# Exploring a minibinder for dephospho-CoA kinase

The target is dephospho-CoA kinase from a Pseudomonadota bacterium.

Target sequence: MQDYKNKTIRVAVTGGAGSGKTSVCNILKKLGANVVFSDVIAREVVSPGTSAYNDIIIFFGEGVLKENGSLNRQMLRNIITNDDSARKALEKILHPEIIKLIQLRMSEAEKDVKRFVFVETPLLFELSLEGLFDLVITVTADYELRIERLMCRDKVSRYDAESLFSIQMPEEEKIKRAELIIKNNGSIEQLIKSVEVLYSKLIRKYEKSIESA

Starting binder sequence: SLFPNIRGMSEPAYSLARAWADEAERAYEFYYDEDYDEYEYSNDTTTIRFFFEDGKWVLIYSSGGIEIEFRIDD

This is the structural model for those sequences.
């Protein structure tokens, strides 16, 4: 049993493509929460000089670099979309380094005496990362809404959006594993209220606990 | 209290669910839905429902068109 009196509470925010997990994280940040975004993590782990950067060059060759020495992320994305073996090789390089950096950011929040750290963690269930966190918020949305949102955002056909979803962990399986679910089937105003209600309750429970201790 | 004291859930998630259940039991009107085997507590704006399904307790907070759901291993 963990002692939460003097501990930073580590919160993951996860969900499938089109669910709205990034919107939840943006709302939390606007409310003043300490938030770590997944795209920031992904860029940092492949910065020039990192272990993952070097391993990517070794496996994929220098042709995946831009003139300035940074990785050509669009080229890598195109390569792995068309080649399952290349995708698995890239994932094997990246996942351990992403996990290490997430843990480092949570440790930094604890050293800075932050009450919470929220980490956007898209692959939480796929990589079985639940044990790194004290709380997991799972953002869900109905299949048709997720399809419509992805088609609109990415300007892709329904067939392309459905193809993407077919390679992800099914939403039903994520729901079975989830402890706490925010259903994002309505307006952005409703999502803001959901996050406000939840965050307000977390603050009331745990910031009062710190003062009492 | 009709909401069970359960150990199959992280402490923060359980604490939030318990707090909502306690608030509902103290301050809301109770209704038992025999058709669905569901406990329901409501006021003019907010409904808290909980029920047992497939080895889990489920608590659902609903208000103003939003839903927050807790799923708790038994």
């Amino acid at each position: 049993m963990q002692d939460y009196k003097n501990k930073t509470i580590r919160v993951a925010v996860t969900g499938g493509a089109g669910s709205g997990k990034t919107s939840v994280c943006n709302i939390l940040k606007k409310l003043g929460a300490n938030v770590v975004f997944s795209d920031v993590i992904a860029r940092e782990v492949v910065s020039p000089g990192t272990s993952a950067y070097n391993d990517i060059i070794i496996f994929f060759g220098e042709g995946v670099l831009k003139e300035n020495g940074s990785l050509n992320r669009q080229m890598l994305r195109n390569i792995i979309t068309n080649d399952d073996s290349a995708r698995k090789a890239l994932e094997k390089i990246l996942h351990p380094e992403i996990i290490k950096l997430i843990q480092l950011r949570m440790s930094e929040a604890e050293k800075d005496v932050k009450r919470f750290v929220f980490v956007e963690t898209p692959l939480l269930f796929e990589l079985s990362l639940e044990g790194l966190f004290d709380l997991v918020i799972t953002v869900t949305a109905d299949y048709e809404l997720r399809i419509e949102r992805l088609m609109c955002r990415d300007k892709v056909s329904r067939y392309d959006a459905e193809s993407l979803f077919s390679i992800q962990m099914p939403e039903e399986e994520k729901i079975k594993r989830a402890e706490l679910i925010i259903k994002n089937n309505g307006s952005i105003e409703q999502l803001i209220k959901s996050v406000e209600v939840l965050y307000s309750k977390l603050i009331r429970k745990y910031e009062k606990s710190i003062e009492s201790a | 209290s009709l909401f069970p004291n359960i150990r199959g859930m992280s402490e923060p998630a359980y604490s939030l669910a318990r707090a909502w259940a306690d608030e509902a039991e103290r301050a809301y009107e109770f209704y038992y839905d025999e058709d669905y085997d569901e406990y329901e507590y409501s006021n003019d704006t907010t409904t808290i429902r909980f029920f047992f399904e497939d080895g889990k307790w489920v608590l659902i907070y609903s208000s103003g068109g939003i839903e927050i759901e807790f799923r708790i291993d038994d």

All structures and binding effects described here come from computation, not measurement.

## 1. A21→S

Binder A21, in the first helix, has no consistent target contact. What happens with serine there?

Prediction: The modelled interaction becomes far weaker, and the binder cannot be placed reliably. Contacts do not explain this, though a polar hydroxyl might unsettle the binder's fold.

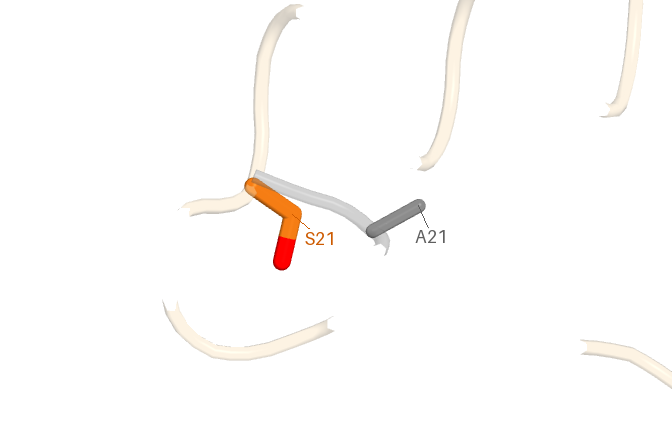
A21→S overlaid on the baseline pose, with old side chain gray and new orange; target residues, blue elsewhere, are too distant to appear. Only one of the repeated predictions is pictured each time, with dashes for its possible hydrogen bonds; the description keeps to bonds found in a majority of the models.

## 2. P12→V/R71→V

Helix residue P12 rests against target Y4, D134, L135 and Y206, while loop residue R71 contacts target I175, E179 and I181. How do two valines compare?

Prediction: They give a much weaker modelled interaction. V12 keeps proline's partners, but V71 retains only the backbone hydrogen bond to target E179. Losing arginine's reach may matter, although neither substitution is isolated.

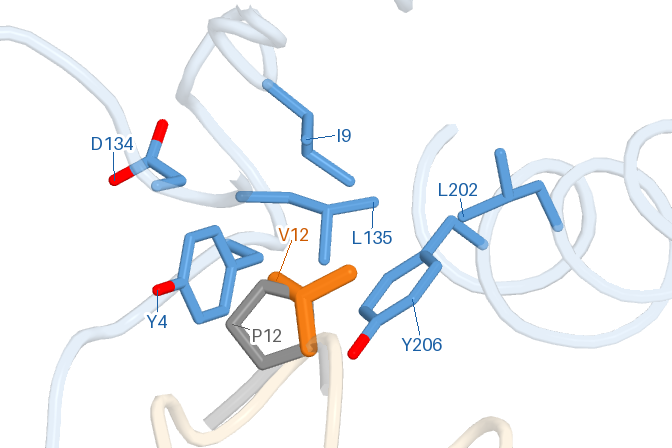
P12→V among target Y4, D134, L135 and Y206.

## 3. I66→Y/R71→L

Strand residue I66 touches target Q190, K193 and S194, and R71 hydrogen-bonds to target I175's backbone. What do tyrosine and leucine do?

Prediction: The modelled interaction weakens sharply. Y66 adds contact with target V197, while L71 meets target A178 but loses I175. Either the bulky ring or the missing hydrogen bond could be responsible.

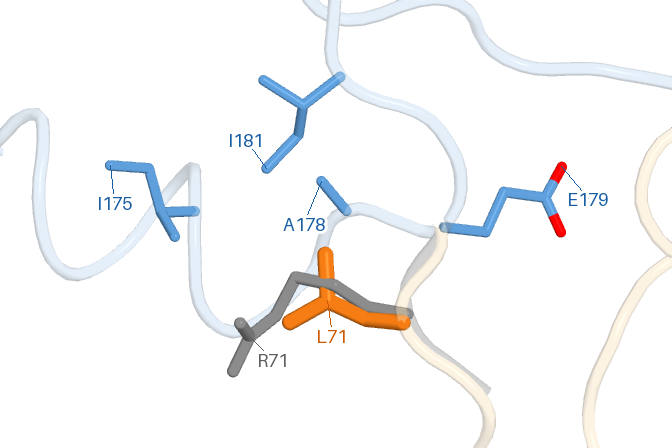
R71→L beside target I175, A178, E179 and I181.

## 4. Y61→R

In the binder's fourth strand, Y61 lies against target V197. What if it becomes arginine?

Prediction: Modelled strength is about the same, so the baseline stays. R61 only grazes target S194 and V197. Gains elsewhere, including binder contacts with target L198, may offset losses such as binder E67's salt bridge to target K183.

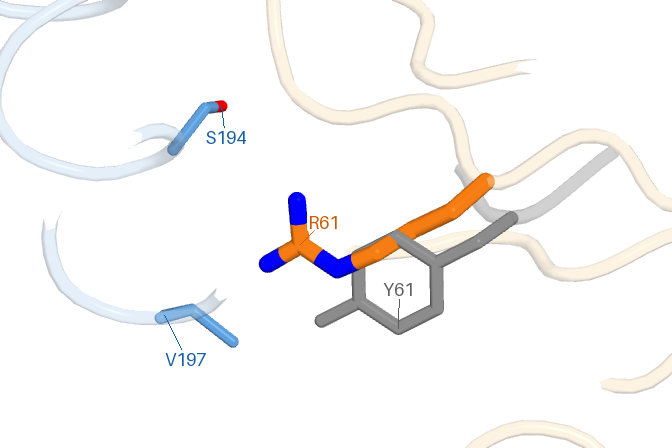
Y61→R near target S194 and V197.

## 5. W20→F/Y61→R

Helix residue W20 touches target V197 and K201, and binder Y61 also meets V197. How does phenylalanine fare alongside that arginine?

Prediction: The modelled interaction gets stronger, and this candidate becomes the baseline. F20 touches target V197, L198 and K201, while R61 hydrogen-bonds to target S194. Since Y61→R alone changes little, the smaller ring appears to suit this hydrophobic patch, at least with arginine present.

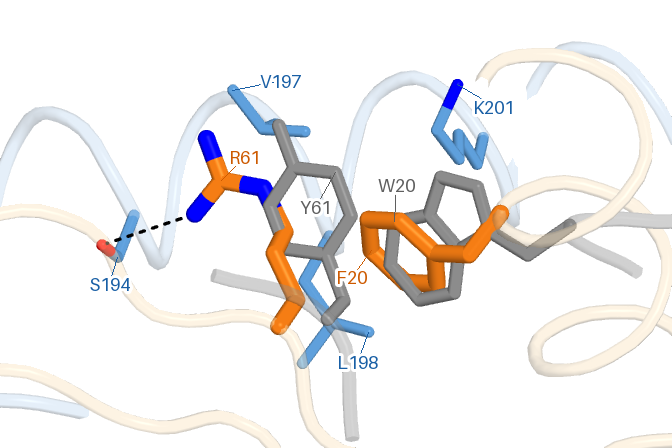
W20→F/Y61→R with target S194, V197, L198 and K201.

## 6. E67→D

In the fifth strand, E67 lies against target K183, their backbones hydrogen-bonded. Does the acid's length matter?

Prediction: The modelled interaction holds steady, and E67 is kept. D67 makes the same contacts, probably because backbone pairing depends little on side-chain length.

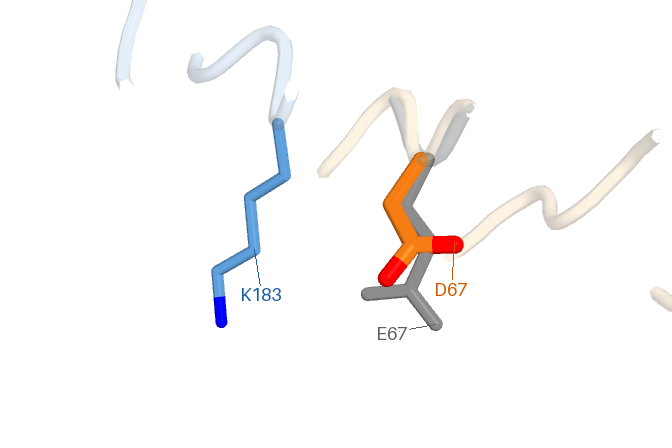
E67→D next to target K183.

## 7. F70→H

Further along that strand, F70 rests on target L180. What follows from substituting histidine?

Prediction: A far weaker modelled interaction results, with no dependable binding arrangement. A polar ring probably suits this leucine contact poorly, and it may also disturb the binder's own packing.

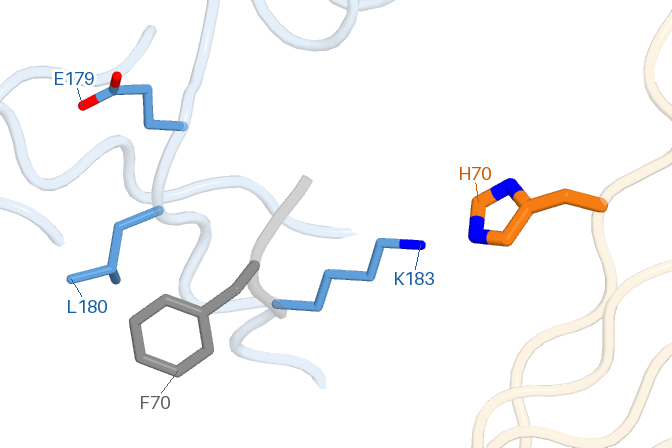
F70→H overlaid on the baseline pose, near target E179, L180 and K183.

## 8. R61→I

Binder R61 hydrogen-bonds to target S194. How does isoleucine, a common strand residue, perform here?

Prediction: The modelled interaction loses much of its strength. I61 makes no lasting target contact, and binder I66 and I68 also lose touch with target S194. Isoleucine seems too short for a gap that tyrosine and arginine can span.

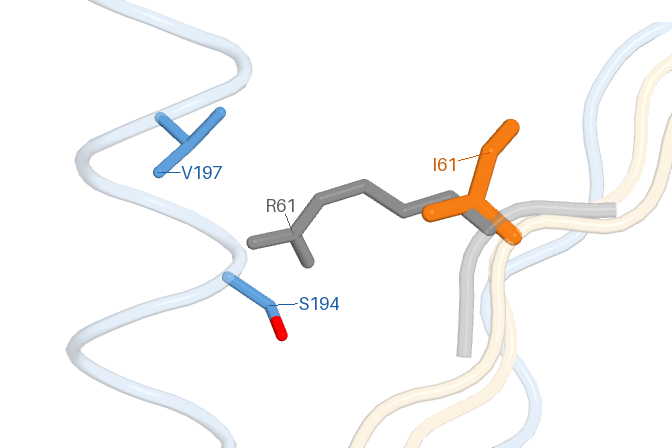
R61→I with target S194 and V197.

## 9. L16→F

Helix residue L16 sits against target L198, K201 and L202. What does phenylalanine change?

Prediction: It weakens the modelled interaction. F16 reaches target L135 and L180 but leaves K201, while binder R61 and E69 lose polar links to target S194 and K183. The larger side chain may nudge the partners out of alignment.

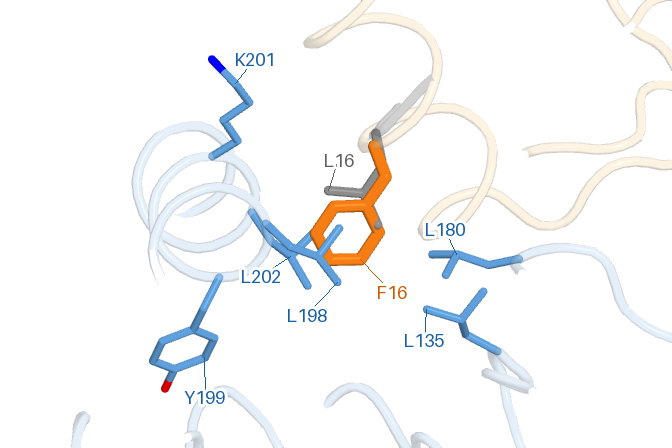
L16→F amid target L135, L180, L198, K201 and L202.

## 10. P12→H/I66→Y

Binder P12 touches target D134, L135 and Y206, and I66 now nestles among target N184, G186, Q190, L191 and S194. What if both become aromatic?

Prediction: Modelled binding is much weaker, and no trustworthy pose emerges. Crowding at either site is plausible, but the two effects cannot be separated.

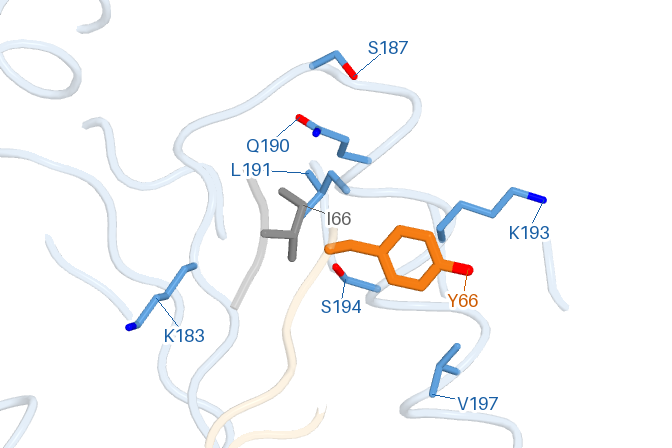
I66→Y near target Q190, L191, K193 and S194.

## 11. E23→D/I66→M

Helix residue E23 forms a salt bridge with target K201, while I66 lies between target N184 and S194. How do a shorter acid and a flexible methionine fare?

Prediction: Together they greatly weaken the modelled interaction. D23 keeps the bridge, but M66 and binder R61 both lose target S194. This may reflect a preference for isoleucine's shape, though E23→D could also contribute.

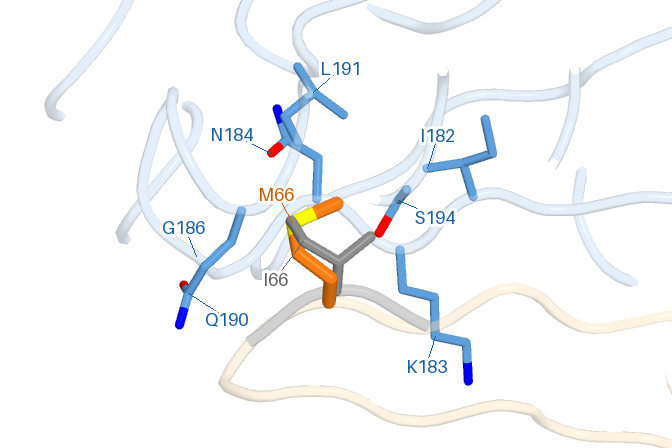
I66→M with target N184, G186, Q190, L191 and S194.

## 12. D73→K

Near the binder's C-terminus, loop residue D73 has no persistent target partner. What does reversing its charge do?

Prediction: The modelled interaction grows stronger, making this the new baseline. K73 lies against target R177, and binder R71 gains hydrogen bonds to the backbones of target I175, K176 and A178. Lysine and arginine are both positive, so better seating of the tail is a likelier explanation than attraction between them.

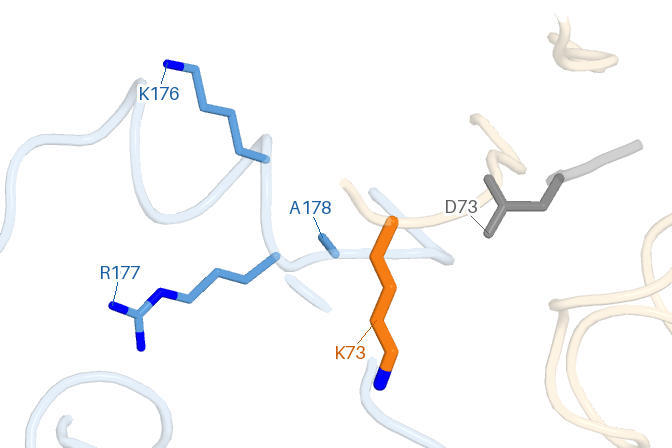
D73→K beside target K176, R177 and A178, with the earlier binder overlaid on the new pose.

## 13. F20→I/D74→Y

Binder F20 covers target V197, L198 and K201, and terminal D74 pairs backbones with target K176. What comes of isoleucine and tyrosine?

Prediction: This candidate's modelled interaction is weaker. I20 keeps only target K201, and Y74 has no stable contact. Reduced hydrophobic coverage, a looser tail or both may account for it.

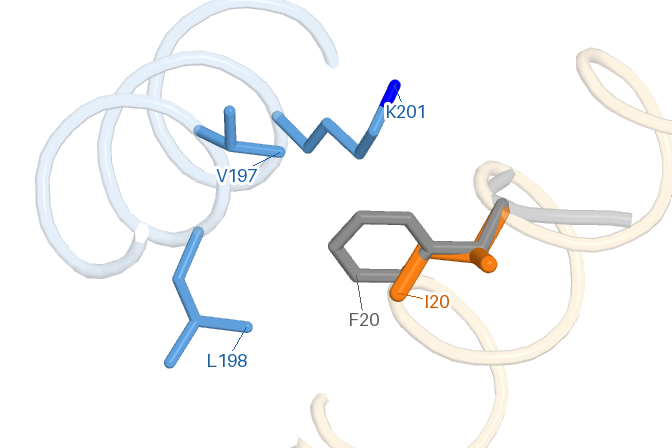
F20→I facing target V197, L198 and K201.

## 14. G64→Y

Loop residue G64 just brushes target Q190. What happens when it gains a large ring?

Prediction: Little changes in modelled strength, and glycine stays. Y64 leans on target Q190, but binder G65 loses its hydrogen bond to that residue, possibly an even trade.

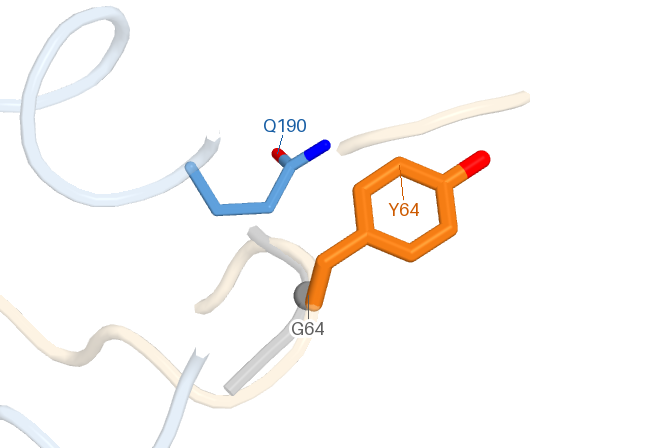
G64→Y beside target Q190.

## 15. G65→L/E67→Y

The backbone of loop residue G65 hydrogen-bonds to target N185, G186 and Q190, and E67 again has a salt bridge to target K183. How do leucine and tyrosine compare?

Prediction: The modelled interaction gets weaker. Both positions keep their backbone bonds, and L65 adds packing against target N185 and G186, but Y67 cannot form the bridge. Losing either that charge or glycine's flexibility may be the cause.

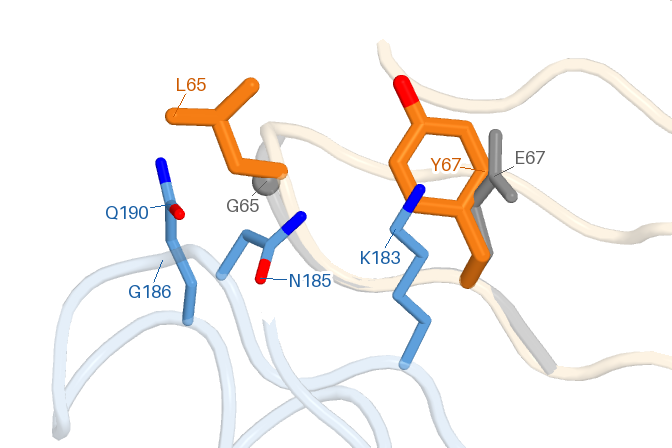
G65→L/E67→Y with target K183, N185, G186 and Q190.

## 16. A13→K/S63→Y

Helix residue A13 touches target E179, while strand residue S63 skims target S194. What do larger side chains bring?

Prediction: Modelled binding weakens considerably. K13 forms a salt bridge with target E179 and Y63 meets target Q190 and K193, but binder S10 and E11 lose hydrogen bonds to target E179 and Y206. The added bulk may displace this polar network.

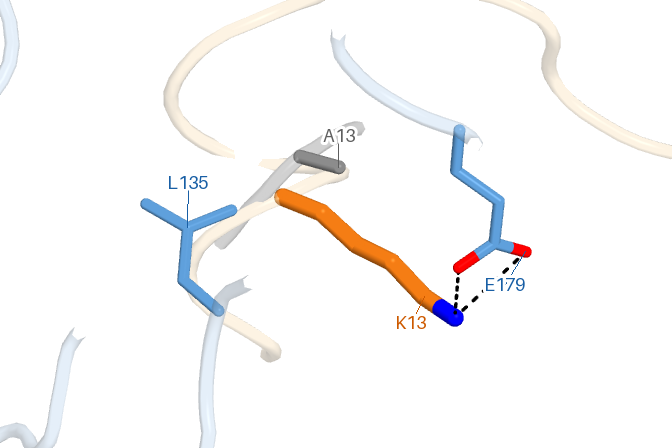
A13→K near target L135 and E179.

## 17. E69→A

Strand residue E69 lies against target I181, pairs with its backbone and forms a salt bridge to target K183. What is the effect of alanine?

Prediction: The modelled interaction is essentially unchanged, and the baseline stands. A69 keeps only the backbone bond, suggesting that strand pairing matters more here than the side chain.

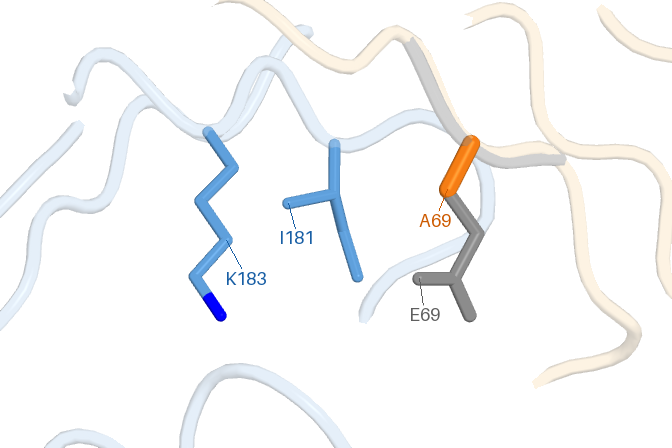
E69→A alongside target I181 and K183.

## What does this target want from a binder?

The best design carries W20→F/Y61→R/D73→K, and its modelled interaction is far stronger than the starting binder's.

Final binder sequence: SLFPNIRGMSEPAYSLARAFADEAERAYEFYYDEDYDEYEYSNDTTTIRFFFEDGKWVLIRSSGGIEIEFRIKD

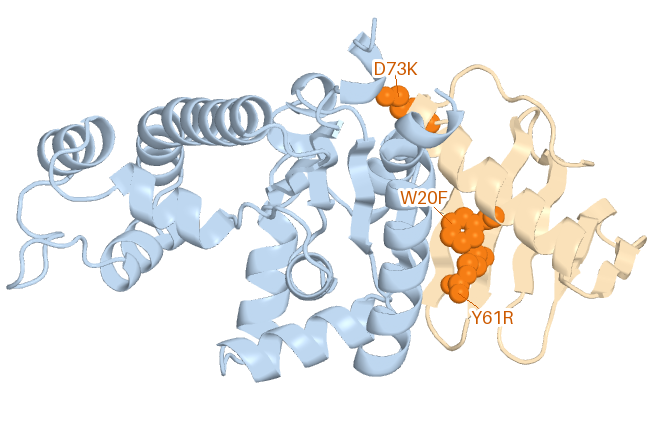
The final complex, with the target pale blue, the binder pale orange and the substituted side chains as orange spheres.

The predictions favor a binder whose backbone, from G65 to R71, pairs with the target between E179 and G186. Binder positions 67 and 69 tolerate the smaller side chains tried, whereas 70 prefers phenylalanine to histidine. Against the target helix, the preferred binder residues are leucine at 16, phenylalanine at 20 and a long hydrogen-bond donor at 61. In the binder's tail, lysine at 73 is favored, alongside an R71 that bonds to the target's backbone.

The predictions argue against serine at binder position 21, a ring at 16 and isoleucine at 61. They also favor keeping binder P12, A13, G65, I66 and R71, although that evidence comes only from paired substitutions. New contacts appear to offer little when they displace existing hydrogen bonds.